Point mutations in an antibody Fv directed at a bacterial toxin 50 domain

The target is a bacterial toxin 50 domain-containing protein from Pseudomonadaceae.

Target sequence: MAQQSKNSGLLQTIPKDFPEVSTKISQRQNRHTAGTQQLEERGSVGFVNSVSDAQKVLDAYHSGQVKILGKNGQGFPVVKFEGVTGTNVNLGVGITDQPTNVFVIKGTKKPSIVPTNPNWSQK

Starting Fv, with heavy and light chains each numbered sequentially: VH: QITLKESGPTLVKPTQTLTLTCTVSGFSLTEYHVNWIRQPPGKALEWLGVIWGNGKKIYNAAFMSRLTITKDNSKNQVVLTMNNMDPVDTATYYCARTDPELDIFAFDYWGQGTLVTVSS VL: DIQMTQSPSSLSASVGDRVTITCKASQDILDDVAWYQQKPGKAPKLLIYDADLRFTGVPDRFSGSGYGTDFTFTISSLQPEDIATYFCQQDYRNPLTFGQGTKLEIK

All structures and binding effects described here are computed predictions, not measurements.

1. Mutating heavy Ile58 to His leaves the ranking about the same. Neither side chain keeps a contact with the target, which probably explains why an aliphatic group can give way to a polar ring with so little consequence. The starting design remains the current lead.

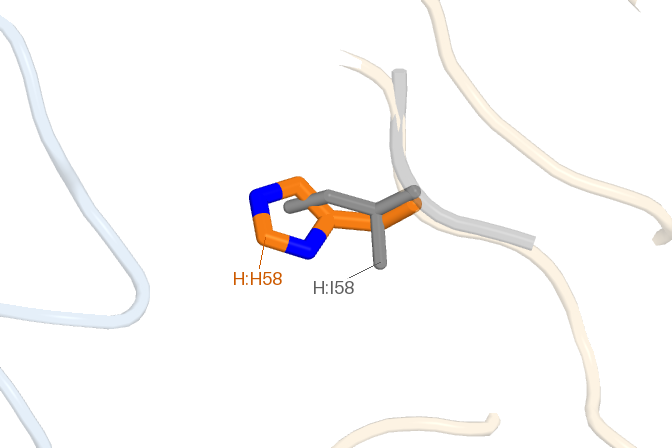
Heavy Ile58 to His, with the old binder laid onto the new pose, the old side chain gray and the new one orange; target residues, blue in close-ups, are too distant to appear. The close-ups each come from a single predicted structure, whose polar contacts are dashed; only those that persist from model to model count as bonds in the text.

2. Light Arg93 to Tyr, in CDR-L3, ranks lower than the current lead. The arginine only grazes target Glu41, and the tyrosine variant cannot be placed with confidence. Losing a positive charge near that carboxylate may be the cost, although there is no reliable structure to support the inference. Arginine is retained.

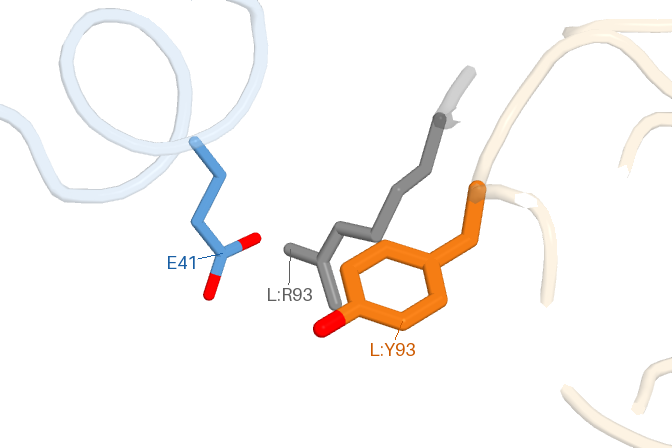
Light Arg93 to Tyr, shown with target Glu41.

3. With light Asp32 mutated to Glu in CDR-L1, the design ranks higher. The aspartate forms salt bridges with target Arg31 and Arg42. Glutamate preserves these and also packs against target Arg31, so its extra methylene appears to add contact while keeping the charge pairing. This variant becomes the current lead.

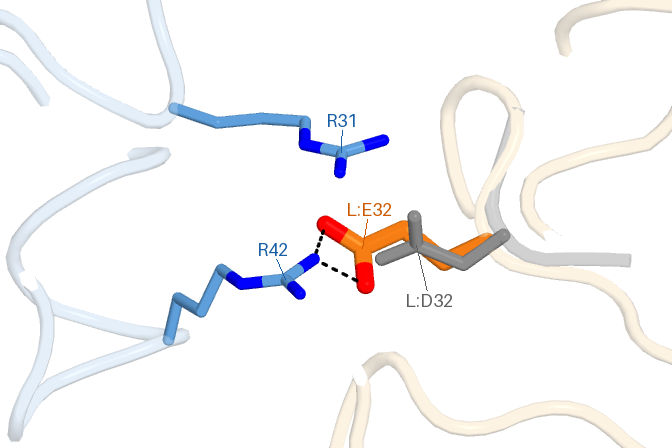
Light Asp32 to Glu, shown with target Arg31 and Arg42.

4. Heavy His33 to Glu, in CDR-H1, ranks lower and is set aside. Neither residue engages the target consistently, but elsewhere heavy Asp103 loses a salt bridge to target Arg31. The new charge may disturb the already acidic CDR-H3, though contacts at the mutated position offer no explanation.

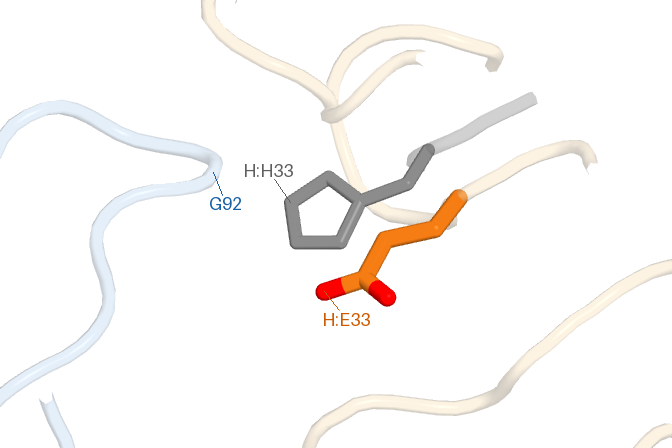
Heavy His33 to Glu, with target Gly92 in view.

5. The mutation of heavy Ile104 to Gln, in CDR-H3, also ranks lower. Isoleucine brushes target Arg42, whereas glutamine makes marginal contact with target Gln74. Heavy Glu101 gains a hydrogen bond to target Thr116, but the backbone hydrogen bond between heavy Asp103 and target Arg42 disappears, as does the packing of light Asp31 against target Arg28. The branched, nonpolar side chain may help shape the loop and position its neighbours. The current lead keeps isoleucine.

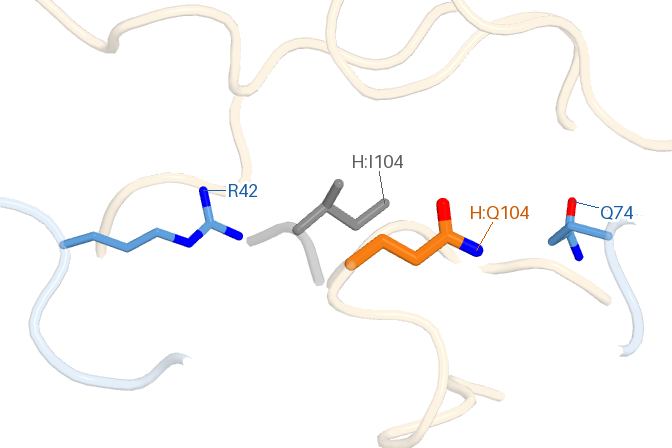
Heavy Ile104 to Gln, alongside target Arg42 and Gln74.

6. Light Asp31 to Lys, in CDR-L1, ranks far lower. The aspartate lies against target Arg28 and forms salt bridges with target Arg28 and Arg31, while the lysine variant yields no dependable pose. Reversing the charge presumably turns attraction to these helical arginines into repulsion, and the mutation is dropped.

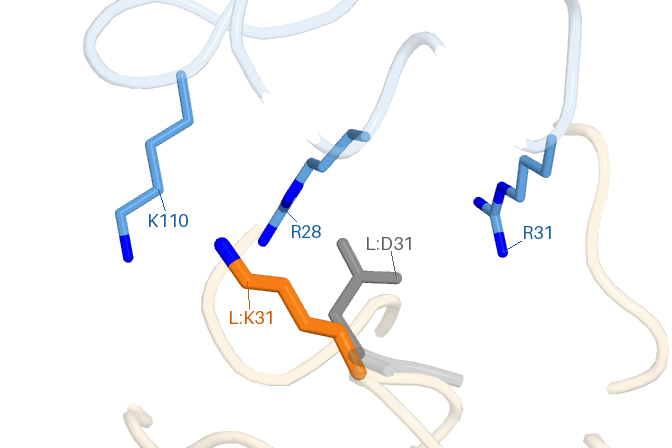
Light Asp31 to Lys, shown with target Arg28, Arg31 and Lys110.

7. When light Leu96 is mutated to Arg in CDR-L3, the design ranks far higher. Neither residue has a persistent target contact, and the visible changes lie in CDR-H3. Heavy Leu102 moves its packing from target Gln74 to Asn72, heavy Ile104 settles against target Gln74, and heavy Phe105 gains contact with target Val45. Heavy Asp103 gives up its salt bridge to target Arg31. Since this part of CDR-L3 usually lies where the two variable domains meet, the arginine plausibly acts indirectly, by seating the heavy loop more snugly on the target. The variant, now carrying light Glu32 and Arg96, becomes the current lead.

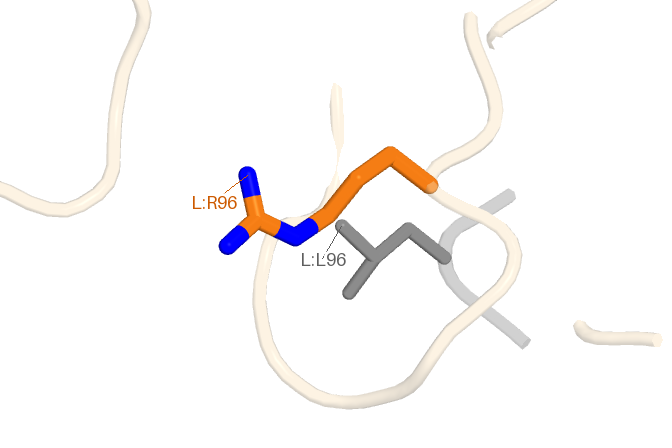
Light Leu96 to Arg, with no target residue near enough to be drawn.

8. Heavy Asp103 to Phe, in CDR-H3, ranks far lower and is discarded. The aspartate hydrogen bonds to target His32 and forms salt bridges with target Arg42 and Lys106. Phenylalanine retains the backbone hydrogen bond to target Lys106 and packs against target Val104 and Val114, but the polar side-chain contacts vanish, and light Leu53 comes away from target Phe76. The new hydrophobic contact seems a poor exchange for a carboxylate among basic residues.

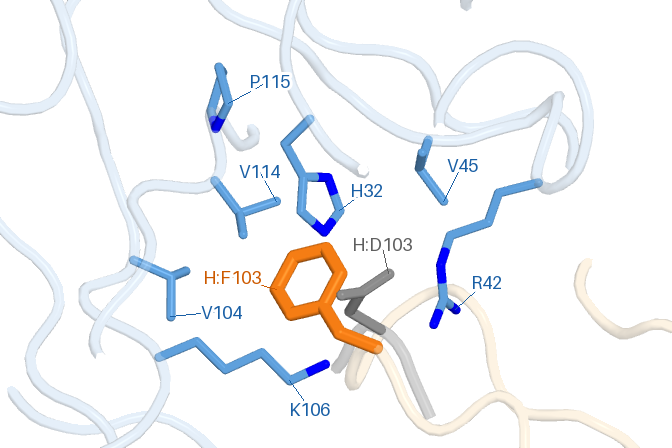
Heavy Asp103 to Phe, among target residues including His32, Arg42, Val104, Lys106 and Val114.

9. Mutating heavy Trp52 to Asn in CDR-H2 gives a design that ranks lower. The indole rests on target Leu91, whereas asparagine finds no lasting contact. A small polar amide probably lacks both the reach and the nonpolar surface to cover this loop leucine, and tryptophan stays.

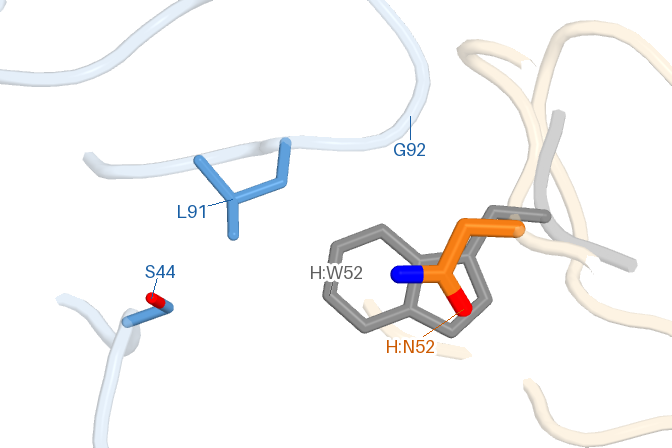
Heavy Trp52 to Asn, shown with target Ser44, Leu91 and Gly92.

10. Light Tyr49 to Asn, a framework mutation beside CDR-L2, ranks far lower. Tyrosine both hydrogen bonds to target Gln74 and packs against it. Asparagine does neither, and the pose shifts: heavy Trp52 picks up target Arg42 and Gly43, while heavy Leu102 moves from target Asn72 back to Gln74. Light Leu30 leaves target Gln38, and light Asp31 loses its salt bridge to target Arg31. Such widespread changes suggest that the tyrosine helps orient the whole Fv. The current lead is unchanged.

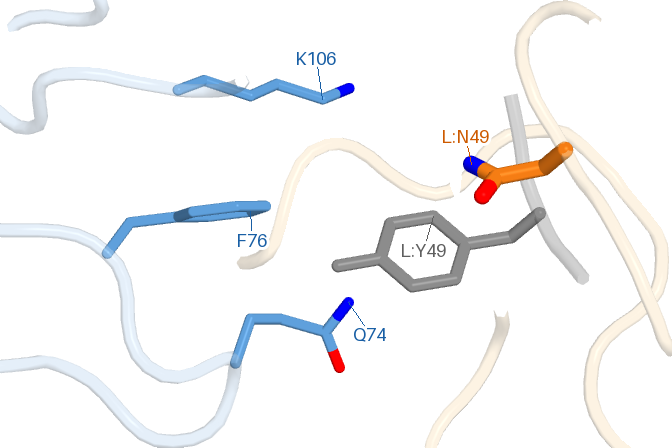
Light Tyr49 to Asn, with target Gln74, Phe76 and Lys106 in view.

11. Light Glu32 to Asp, which reverses the mutation of trial 3, ranks higher. Both acids form salt bridges with target Arg31 and Arg42, and in the current lead glutamate no longer shows its earlier packing against target Arg31. With aspartate restored, light Asp91 gains a salt bridge to target Arg42, while heavy Asp103 loses its bridge to that residue and light Asp50 loses its bridge to target Arg31. The preferred length apparently depends on the surroundings: glutamate is favored alongside light Leu96, and aspartate alongside light Arg96. The redistributed salt bridges may contribute, though they do not clearly account for the gain. This variant, with light Asp32 and Arg96, becomes the current lead.

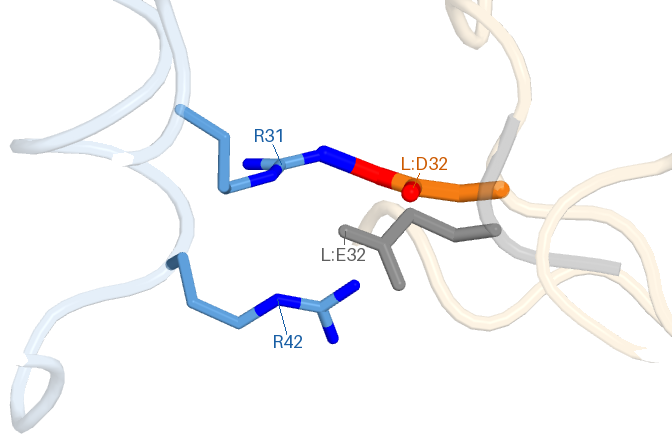
Light Glu32 to Asp, alongside target Arg31 and Arg42.

12. With heavy Phe105 mutated to Asp in CDR-H3, the design ranks far lower. The phenyl ring packs against target Arg42 and Val45, and aspartate replaces this with a salt bridge to target Arg42. Heavy Asp103 and light Asp50 recover their bridges to target Arg42 and Arg31, respectively, while light Asp91 loses its bridge to target Arg42. That arginine already has acidic partners, so another probably offers less than the ring's nonpolar cover. Phenylalanine is kept.

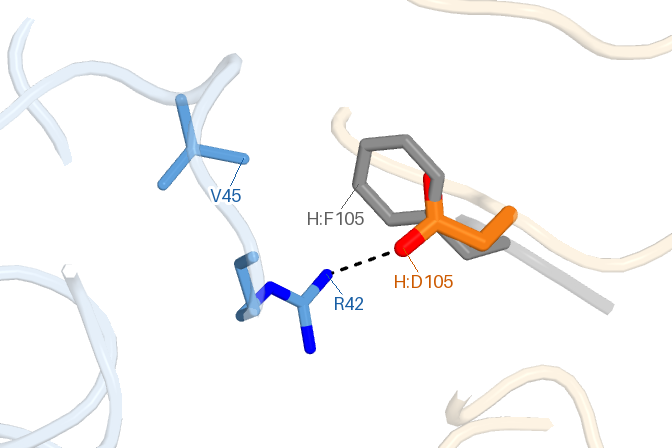
Heavy Phe105 to Asp, shown with target Arg42 and Val45.

13. Light Asp52 to Thr, in CDR-L2, ranks far lower and is not carried forward. The aspartate forms a salt bridge with target Arg28, whereas neutral threonine holds no stable contact and the Fv changes position. Heavy Trp52 comes to lie against target Glu41, Arg42 and Gly43. Meanwhile heavy Glu101 loses its hydrogen bond to target Thr116, and heavy Leu102 parts from target Asn72 and Gly73. The charge pair seems to act as an anchor on which even heavy-chain contacts depend.

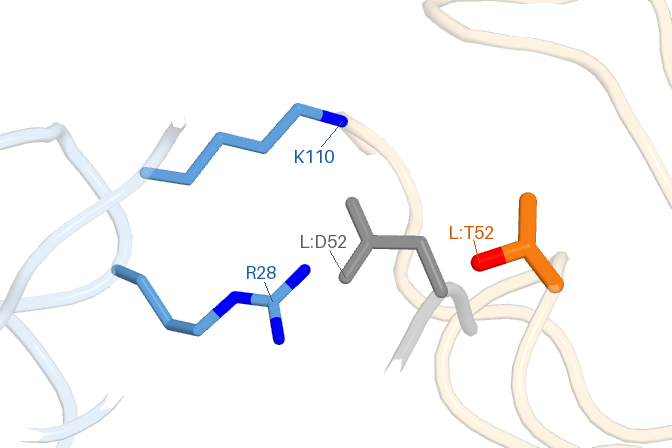
Light Asp52 to Thr, with target Arg28 and Lys110 in view.

14. The framework mutation of light Tyr49 to Ile ranks far lower than the current lead. Isoleucine has no hydroxyl to bond with target Gln74 and only skims that residue. Heavy Glu101 loses its bond to target Thr116, and heavy Leu102 its packing against target Asn72 and Gly73. Heavy Asp103 gains a backbone hydrogen bond to target Arg42 and light Asp50 a salt bridge to target Arg31, evidently without making up the loss. Together with trial 10, this suggests that neither polarity nor hydrophobicity alone replaces a ring tipped with a hydroxyl. Tyrosine remains.

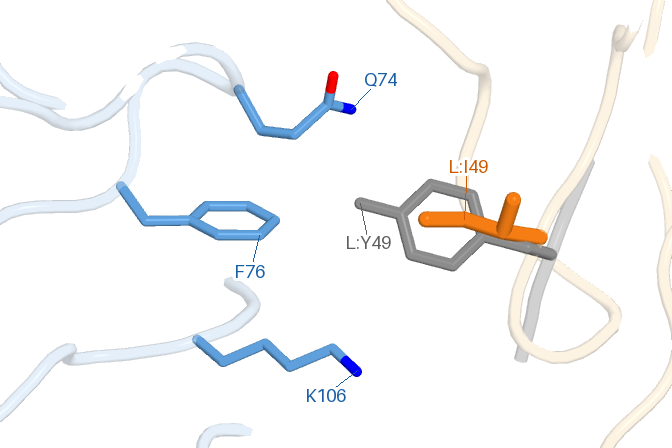
Light Tyr49 to Ile, alongside target Gln74, Phe76 and Lys106.

15. Heavy Trp52 to Tyr, in CDR-H2, ranks lower. In the current lead the indole lies against target Ser44 and Leu91, and tyrosine maintains neither contact. Light Asp50 regains its salt bridge to target Arg31, but heavy Leu102 leaves target Gly73 and light Asp91 loses its bridge to target Arg42. Since asparagine and tyrosine both fall short, the position probably depends on the breadth of the indole, and tryptophan is retained.

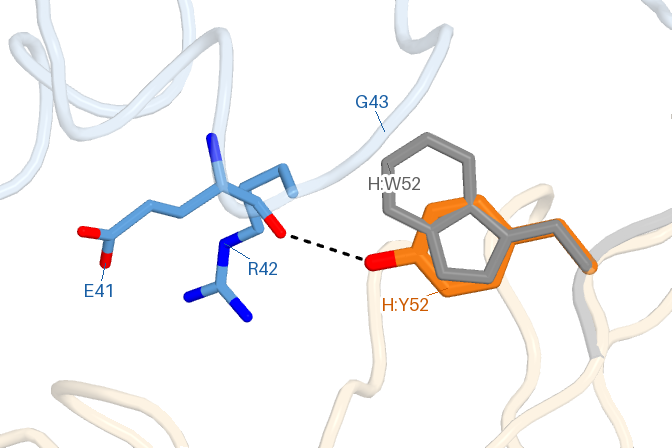
Heavy Trp52 to Tyr, with the old binder laid onto the new pose and target Glu41, Arg42 and Gly43 drawn.

The best design overall is that of trial 11, which ranks far higher than the start and has a confidently predicted interface. Because light position 32 returns to aspartate, its only net mutation is light Leu96 to Arg.

Final Fv: VH: QITLKESGPTLVKPTQTLTLTCTVSGFSLTEYHVNWIRQPPGKALEWLGVIWGNGKKIYNAAFMSRLTITKDNSKNQVVLTMNNMDPVDTATYYCARTDPELDIFAFDYWGQGTLVTVSS VL: DIQMTQSPSSLSASVGDRVTITCKASQDILDDVAWYQQKPGKAPKLLIYDADLRFTGVPDRFSGSGYGTDFTFTISSLQPEDIATYFCQQDYRNPRTFGQGTKLEIK

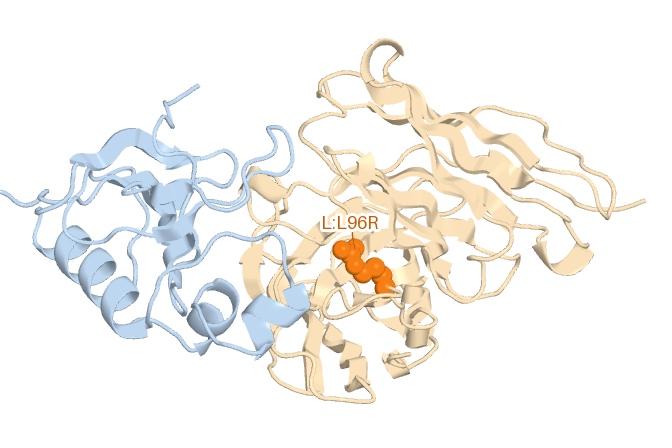
The final complex, with the target pale blue, the binder pale orange and light Arg96, the side chain that differs from the start, as orange spheres.

Against this target, the predictions favor acidic side chains facing the basic surface formed by target Arg28, Arg31, Arg42 and Lys106. Light Asp31 and Asp52 pair with target Arg28, and heavy Asp103 engages target His32 and Lys106. Light position 32 suits an acid facing target Arg31 and Arg42, preferably aspartate once light Arg96 is present. Light Asp50 and Asp91 join this network, although no trial tests them. Opposite the acidic target Glu41, the positive light Arg93 is preferred to tyrosine.

The predictions also favor particular aromatic residues: light Tyr49 against target Gln74, heavy Phe105 over target Arg42 and Val45, and heavy Trp52 against target Ser44 and Leu91. Nonpolar heavy Ile104 is preferred to glutamine. Light Arg96 brings the largest predicted gain despite lying near the like charge of target Arg42, probably through its influence on CDR-H3.

The changes to avoid are neutralizing or reversing the anchoring acids, replacing these aromatics with smaller residues, and adding acid indiscriminately, as at heavy positions 33 and 105. Basic as this site is, modelled binding is best where charge pairing comes with close nonpolar packing.